# Nanobody variants against a protein adenylyltransferase

The surface that this nanobody covers on its target, a protein adenylyltransferase, spans a helical face, neighbouring strands and the loops around them. It mixes hydrophobic side chains with polar and charged ones.

Target sequence: MGVKIEIQKLPKELRRKGLEEELADICRRNDIVFMAVFGSFVRGEQNRKSDIDIAIEFDKNSEKSLLDLVRIENELRRIFKRKVDLGIFSSLNPYIIEDVKREMRVFYEKR

Starting nanobody: QVQLVESGGGLVQPGGSLRLSCAASGRGFSKFEIFWVRQPPGKGLEWVSGINPSGSDTVYADSVEGRFTIIRDNDKKMVYLQMTSLKTEDTAVYYCAKDGYSSKYFGYGGRSEGQGTQVTVSS

Structure prediction before any mutation:
């Protein structure tokens, strides 16, 4: 089944040739069903040292560990060539979740 | 409930080696993933390495892969971080945490209840 990455949802600063295929590959290999970007890159407040803030969800039938999560974070760091702060969307701090939902750009969601 | 205490830090020169220890007390240690995390001066926590309950699977941050080795001994309730080829960038307080790590936006169950152990890499 195809993974459809909506590259136009990513901030321009993060787009490049080949990114769509790389993100699709990560999502397929890791049973990822949701992927969104938020934080400073979405708000236009980033600088050279800013992390990319990314939230994902795994398929409910997938048994993923925290080791799997940090491996995915490493792969994303290599793809974006900058530090990624990766986490599970449902693990967002309750005090900020509504702000994140308002600003986030969902660039992958399995239907 | 598991308590974790870090030790083994110190002052070393670049290129040097050091072994950190994480001693566990309490029940259920062998059921937990264990992570080493560190806090560089003036920065937030970042994960360094993780190991699954059996010790058969490990993960490393890119910045330390090939230089650091995580090992666990469930009989002795210990986790170690063997560090080699140390760099000034490795200077930090090191903590061990069960079942995860903290991040800026995400709350995982990881808890570092120890004071950590200071590693200083300086010429």
């Amino acid at each position: 089944m195809g993974v459809k990455i909506e590259i136009q949802k990513l901030p321009k600063e993060l787009r490049r040739k080949g990114l769509e295929e790389e993100l699709a590959d990560i999502c397929r290999r890791n049973d990822i069903v949701f992927m969104a970007v938020f934080g400073s890159f979405v708000r236009g407040e980033q600088n050279r040292k800013s992390d990319i803030d990314i939230a994902i969800e795994f398929d409910k039938n997938s048994e993923k560990s925290l080791l799997d999560l940090v491996r995915i974070e490493n792969e994303l760091r290599r793809i974006f060539k900058r530090k990624v702060d990766l986490g599970i969307f449902s693990s967002l701090n309750p005090y900020i979740i509504e702000d994140v939902k308002r600003e986030m750009r969902v660039f992958y969601e399995k239907r | 409930q598991v308590q974790l205490v870090e030790s083994g830090g110190g002052l070393v020169q670049p290129g040097g080696s050091l072994r950190l220890s994480c001693a566990a007390s309490g029940r259920g240690f062998s059921k937990f993933e264990i992570f080493w995390v560190r806090q560089p001066p003036g920065k937030g926590l970042e994960w360094v390495s993780g190991i699954n309950p059996s010790g058969s699977d490990t993960v490393y941050a890119d910045s330390v892969e090939g230089r650091f080795t995580i090992i666990r001994d469930n009989d002795k309730k210990m986790v170690y971080l063997q560090m080699t080829s140390l760099k000034t960038e490795d200077t930090a307080v090191y903590y061990c945490a069960k079942d995860g790590y903290s991040s800026k936006y995400f709350g995982y169950g990881g808890r570092s209840e120890g004071q950590g152990t200071q590693v200083t890499v300086s010429s």

All structures and binding outcomes here are computational estimates, and none has been measured. Residues are numbered sequentially along each chain, without an antibody numbering scheme. Each design is compared with the parent sequence, meaning the best one so far. The starting nanobody has no reliably predicted position on the target, so its contacts are unknown.

1. Does the binder bind better with asparagine in place of Phe35, just after CDR1, and isoleucine in place of Ser102, in CDR3? Result: No, predicted binding is worse, and neither swap is kept. The binder's placement stays uncertain. Losing a large hydrophobic ring could be costly, but the effects of the two swaps cannot be separated.

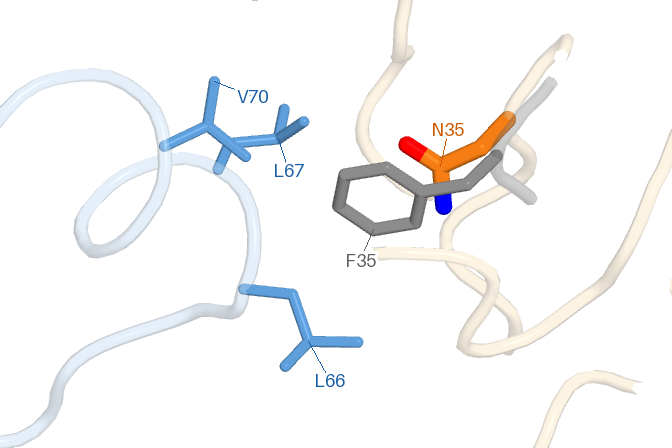
Asparagine (new, orange) in place of binder Phe35 (old, gray), with target Leu66, Leu67 and Val70 (blue). The close-ups each come from a single predicted structure, whose polar contacts are dashed; only those that persist from model to model count as bonds in the text.

2. Is binding lost with leucine in place of the binder's Asp99, at the base of CDR3? Result: Yes, predicted binding declines, and aspartate stays. There are no dependable contacts to consult, though a small acidic side chain may support the loop in a way that leucine cannot.

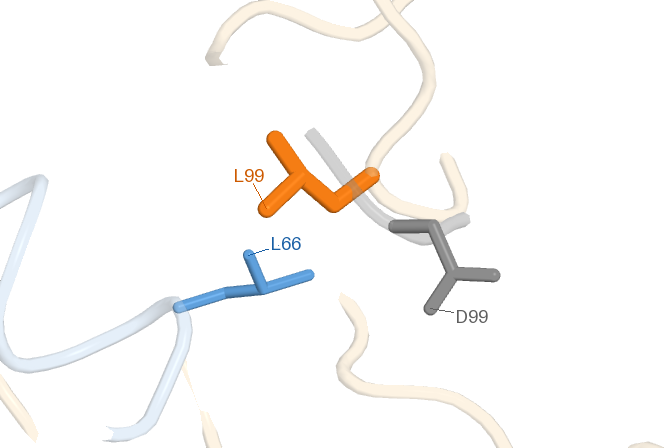
Leucine in place of Asp99, with the old binder laid onto the new pose and target Leu66 drawn.

3. Is binding enhanced by arginine in place of Ser103, in the middle of the binder's CDR3? Result: No, it is predicted to be essentially unaltered, so the parent sequence stands. Adding length and positive charge here does not settle the binder onto the target.

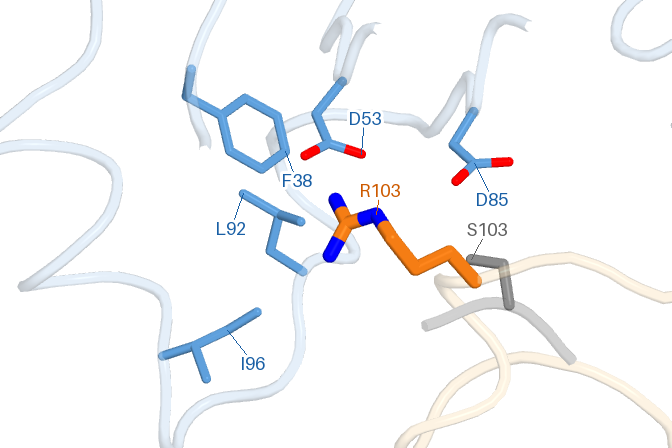
Arginine in place of Ser103, with target Phe38, Asp53, Asp85, Leu92 and Ile96.

4. Better, worse or a tie: which describes methionine in place of Gly50, at the edge of the binder's CDR2? Result: Worse, by prediction, and glycine is retained. A long side chain may crowd a spot that previously had none, although the modelled complex is too uncertain to show it.

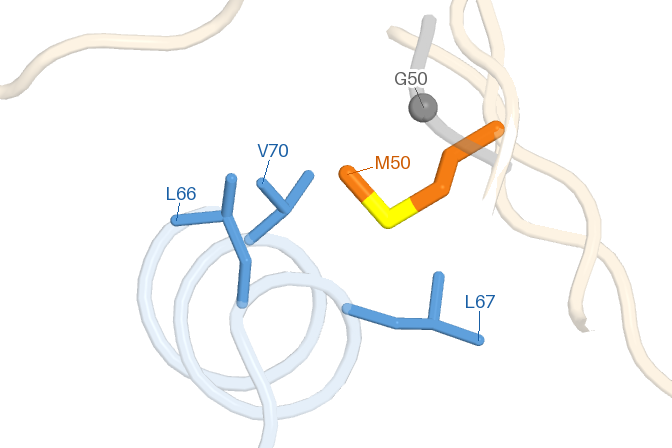
Methionine in place of Gly50, with target Leu66, Leu67 and Val70.

5. What is the verdict on asparagine in place of the binder's Phe35, now with histidine in place of Tyr105 in CDR3? Result: Unfavorable, with weaker predicted binding, so both are dropped. Again no clear binding mode emerges. Asn35 is shared with design 1, which casts suspicion on it without isolating it.

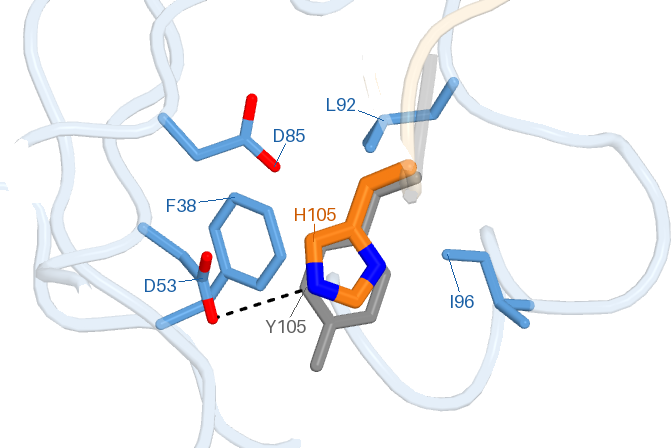
Histidine in place of Tyr105, with target Phe38, Asp53, Asp85, Leu92 and Ile96.

6. Does glycine in place of the binder's Ser103 damage the interface? Result: No, predicted binding holds, but with no gain the serine stays. Placement remains unresolved. Since arginine and glycine both tie with serine, this side chain seems to matter little in the starting nanobody.

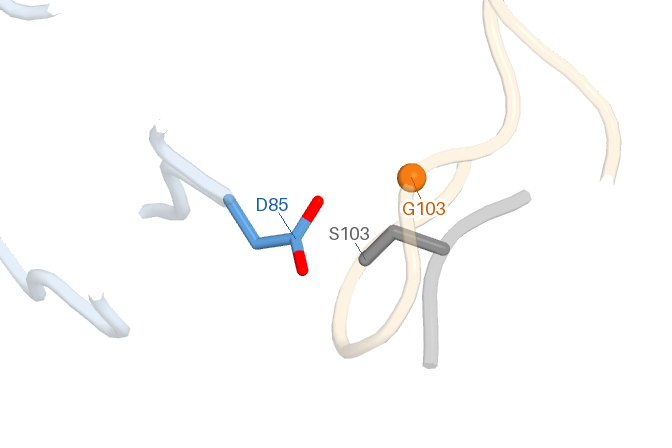
Glycine in place of Ser103, with target Asp85.

7. Does the binder do better with aspartate in place of Ile51, at the start of its CDR2? Result: No, it is predicted to bind worse, and isoleucine remains. No trustworthy contacts explain this. The position usually faces the nanobody's core, where a charge would probably disturb the fold.

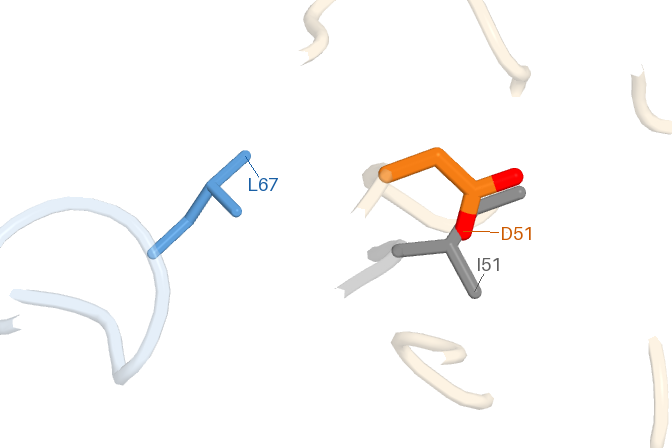
Aspartate in place of Ile51, with target Leu67.

8. Is binding lost with aspartate in place of Gly107, further along the binder's CDR3? Result: No, predicted binding improves, and this becomes the parent sequence. The nanobody now takes a definite position, with a backbone-to-backbone hydrogen bond from Asp107 to Ser91 in a target loop. Because that bond does not use the carboxylate, the benefit may come from restraining a backbone that glycine leaves flexible.

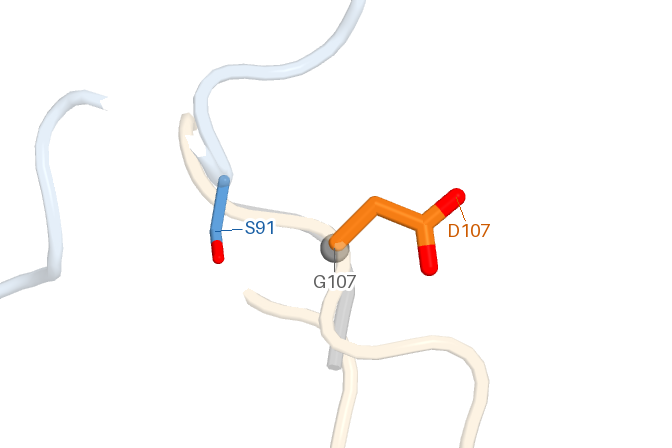
Aspartate in place of Gly107, with target Ser91.

9. The binder's Asp99 only grazes target Leu66. Is binding enhanced by arginine in its place? Result: No, predicted binding is greatly diminished, and the swap is discarded. The binder can no longer be placed reliably. With leucine also faring poorly, Asp99 may help shape CDR3 despite its slight contact with the target.

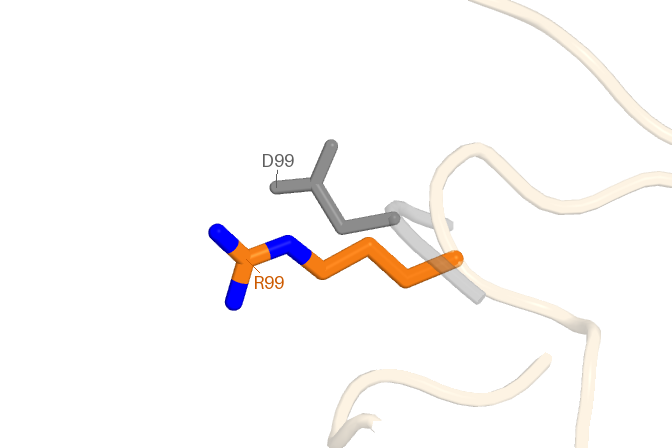
Arginine in place of Asp99, with no target residue near enough to draw.

10. The binder's Tyr105 rests against target Phe38, Asp53 and Ile96, and its backbone hydrogen-bonds to that of Asn93. Is histidine in its place, on its own, better, worse or a tie? Result: A predicted tie, so tyrosine stays. Histidine keeps these contacts and adds a hydrogen bond to Asp53. Either ring apparently fills the site, and an extra hydrogen bond need not bring a gain.

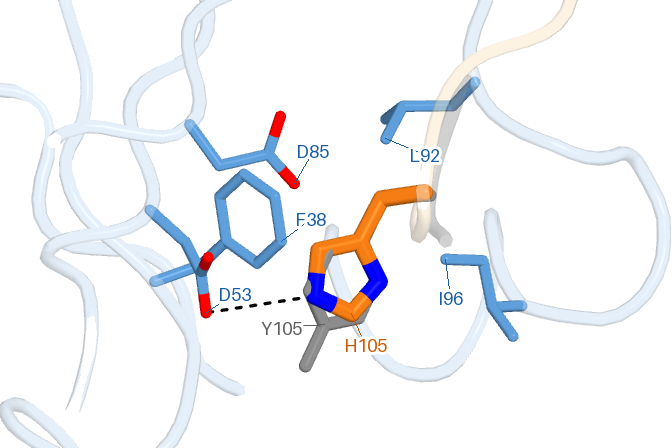
Histidine in place of Tyr105, with target Phe38, Asp53, Asp85, Leu92 and Ile96.

11. What is the verdict on proline in place of the binder's Asp107, whose backbone pairs with target Ser91? Result: Unfavorable, as computed binding weakens, and aspartate is kept. The arrangement of the complex becomes uncertain. Proline has no amide hydrogen and allows few backbone angles, so its kind of rigidity may be incompatible with that pairing.

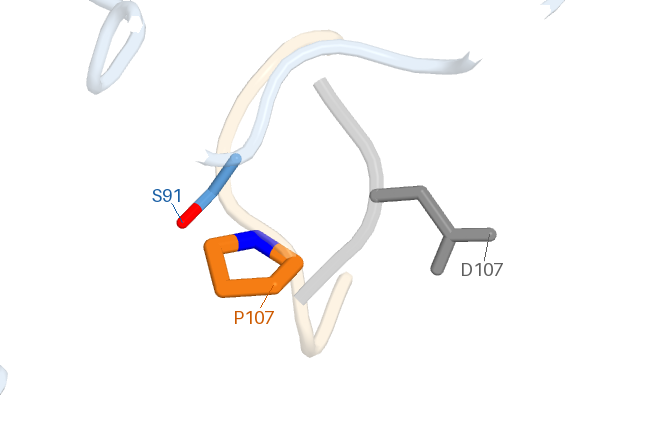
Proline in place of Asp107, with target Ser91.

12. The binder's Phe106 nestles among target Phe38, Ala55, Leu86, Gly87, Ile88 and Leu92. Does glycine in its place damage the interface? Result: Yes, predicted binding suffers badly, and the parent sequence stands. No convincing placement survives. The ring probably anchors CDR3 in a hydrophobic pocket of strands and loops, which glycine would leave empty.

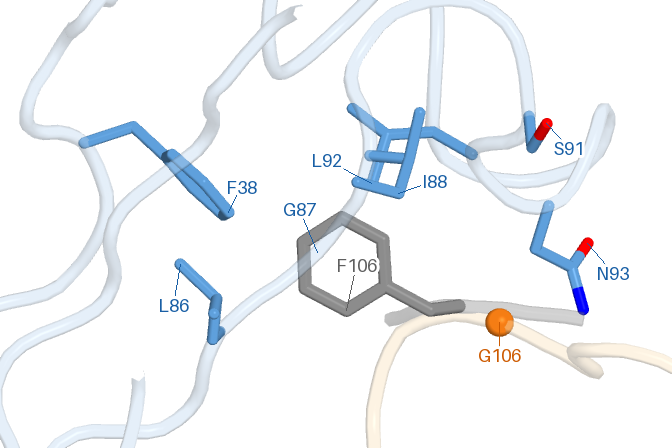
Glycine in place of Phe106, with target residues including Phe38, Leu86, Ile88 and Leu92.

13. The binder's Thr58, at the end of CDR2, hydrogen-bonds through its backbone to target Arg71, while its Tyr101 in CDR3 leans on target Val70. Is binding better with isoleucine in place of Thr58 and tryptophan in place of Tyr101? Result: Yes, it is predicted to be far better, and both swaps enter the parent sequence. Ile58 only brushes Arg71, Trp101 still lies against Val70, and the backbone of binder Asp62 gains a hydrogen bond to target Asn74. The larger ring may cover the helix more fully, or isoleucine may adjust how the binder sits, but neither swap can be credited alone.

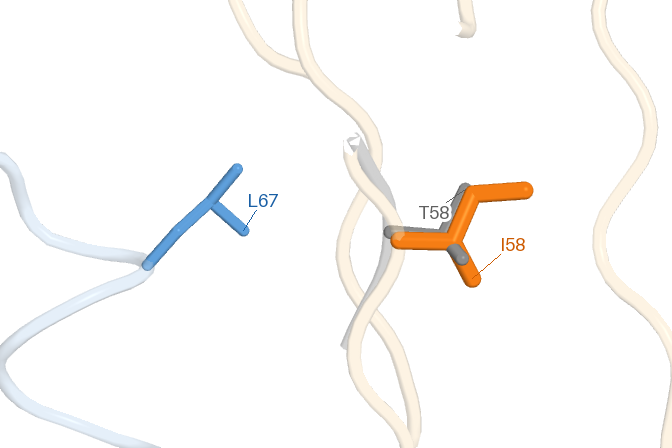
Isoleucine in place of Thr58, with target Leu67.

14. The binder's Phe35 presses against target Leu66, Leu67 and Val70, and its Gly100 just reaches Leu66. Is binding lost with asparagine in place of Phe35 and phenylalanine in place of Gly100? Result: Yes, predicted binding falls steeply, and neither is carried forward. The complex loses its defined geometry. Asparagine is a poor match for this hydrophobic helical face, consistent with the decline in every design containing Asn35, though a ring at position 100 may also clash.

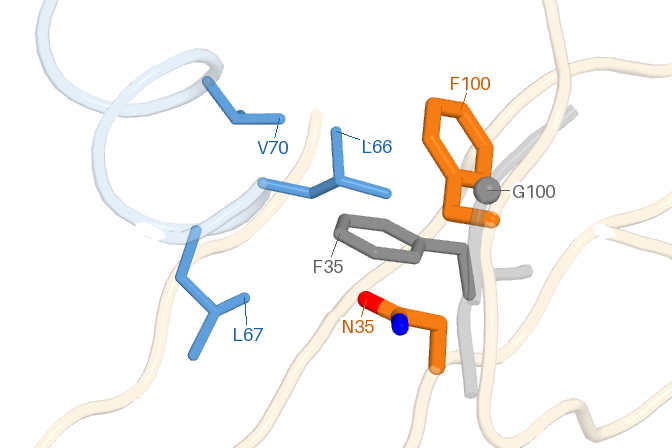
Asparagine in place of Phe35 and phenylalanine in place of Gly100, with target Leu66, Leu67 and Val70.

15. The binder's Ser102 makes no lasting contact with the target. Is binding enhanced by proline in its place? Result: Yes, predicted binding is enhanced, and proline joins the parent sequence. It makes no consistent contact either. Elsewhere, binder Tyr105 gains a hydrogen bond to target Asp53, while binder Tyr108 loses its packing against target Leu69. Direct contacts do not explain the gain, but proline may hold CDR3 in a suitable shape.

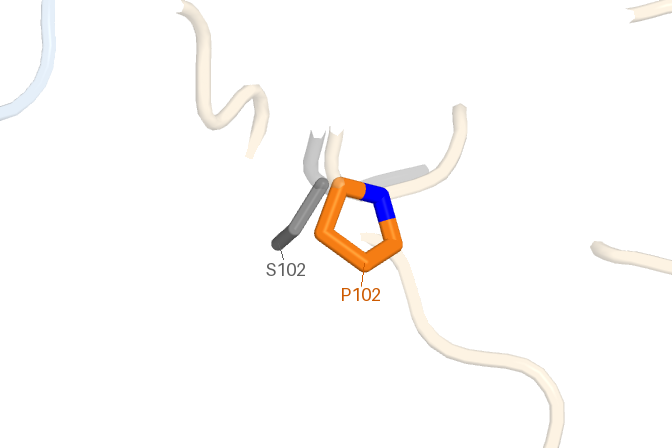
Proline in place of Ser102, with no target residue near enough to draw.

16. The binder's Phe106 fills its hydrophobic pocket, and its Tyr108 contacts target Leu66, Ile88 and Ser91, hydrogen-bonding to the Ile88 backbone. Is serine in place of Phe106, with threonine in place of Tyr108, better, worse or a tie? Result: Far worse in the prediction, so both rings stay. Ser106 merely skims target Ser91 and Asn93, and Thr108 finds no regular partner. The binder loses Asp107's bond to Ser91 and Glu46's salt bridge to target Lys83. Its Glu33, Ile58 and Lys104 gain polar links to target Leu66, Arg71 and Asp53, respectively, but these apparently cannot replace aromatic packing.

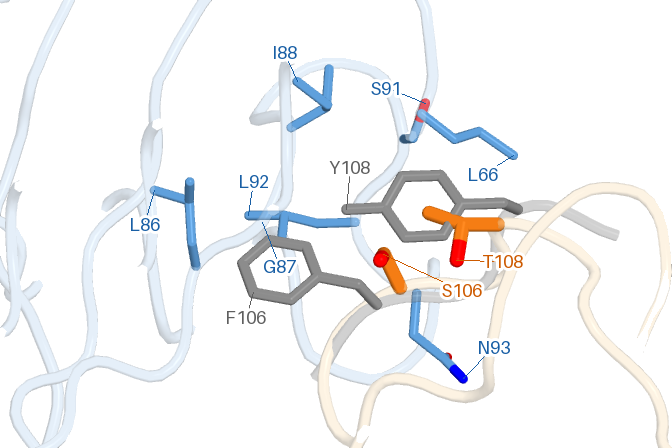
Serine in place of Phe106 and threonine in place of Tyr108, with target residues including Leu66, Ile88, Ser91 and Asn93.

17. The binder's Glu33, in CDR1, hydrogen-bonds to target Ser65 and lies against Leu67, while its Asp107 pairs with the backbone of target Ser91. What is the verdict on aspartate in place of Glu33 and proline in place of Asp107? Result: Unfavorable, with weaker binding expected, and neither is adopted. The new residues still touch Leu67 and Ser91, but both hydrogen bonds vanish. Binder Tyr105 loses its bond to target Asp53, binder Tyr108 slips off target Leu66 and Ile88, and binder Asp57 nears the like charge of target Asp68. Aspartate may be too short to reach Ser65, though proline, unfavorable alone in design 11, could account for the decline.

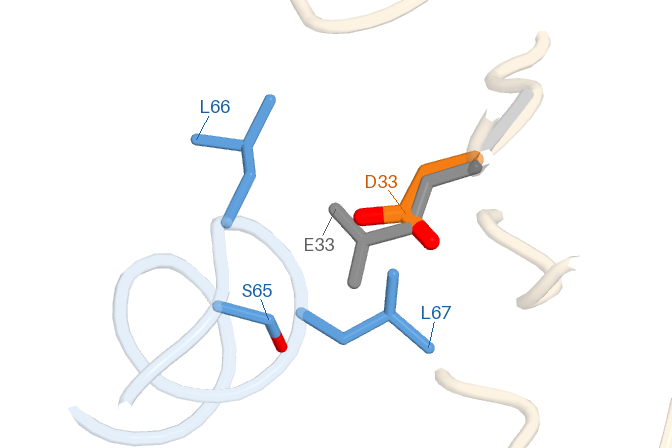
Aspartate in place of Glu33, with target Ser65, Leu66 and Leu67.

The best overall is design 15, which carries Ile58, Trp101, Pro102 and Asp107. It has a confidently modelled interface and is predicted to bind far better than the starting nanobody.

Its sequence: QVQLVESGGGLVQPGGSLRLSCAASGRGFSKFEIFWVRQPPGKGLEWVSGINPSGSDIVYADSVEGRFTIIRDNDKKMVYLQMTSLKTEDTAVYYCAKDGWPSKYFDYGGRSEGQGTQVTVSS

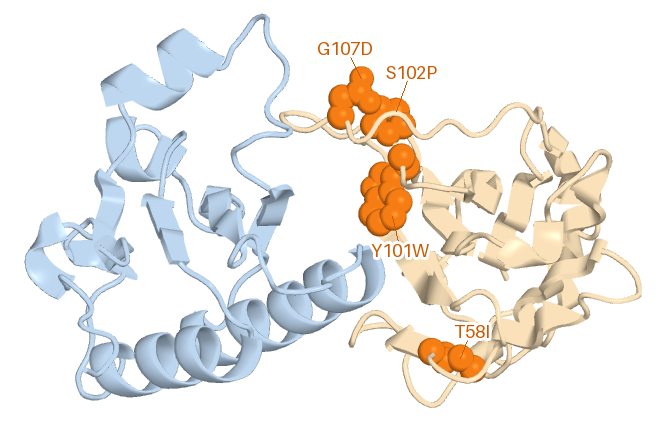
The final complex, with the target pale blue, the binder pale orange and side chains that differ from the start as orange spheres.

What does this target want from a binder? The predictions favor aromatic side chains on two hydrophobic areas. On the target's strands and loops, binder Phe106 fills the pocket, flanked by Tyr108 and either tyrosine or histidine at 105. On the helical face around target Leu67 and Val70, the binder sets Phe35, Trp47 and Trp101, along with Val59. Acidic binder residues complete the modelled interface, although no swap tests their salt bridges: Glu46 meets target Lys83, Asp57 meets Arg71, and Asp62 meets Arg77 and Arg78.

The predictions also favor isoleucine at binder position 58 together with Trp101, and a CDR3 with aspartate at 99, proline at 102 and aspartate at 107, whose backbone pairs with target Ser91. They argue against removing the ring at binder position 106, and against proline at 107, leucine or arginine at 99, methionine at 50, aspartate at 51 and probably asparagine at 35.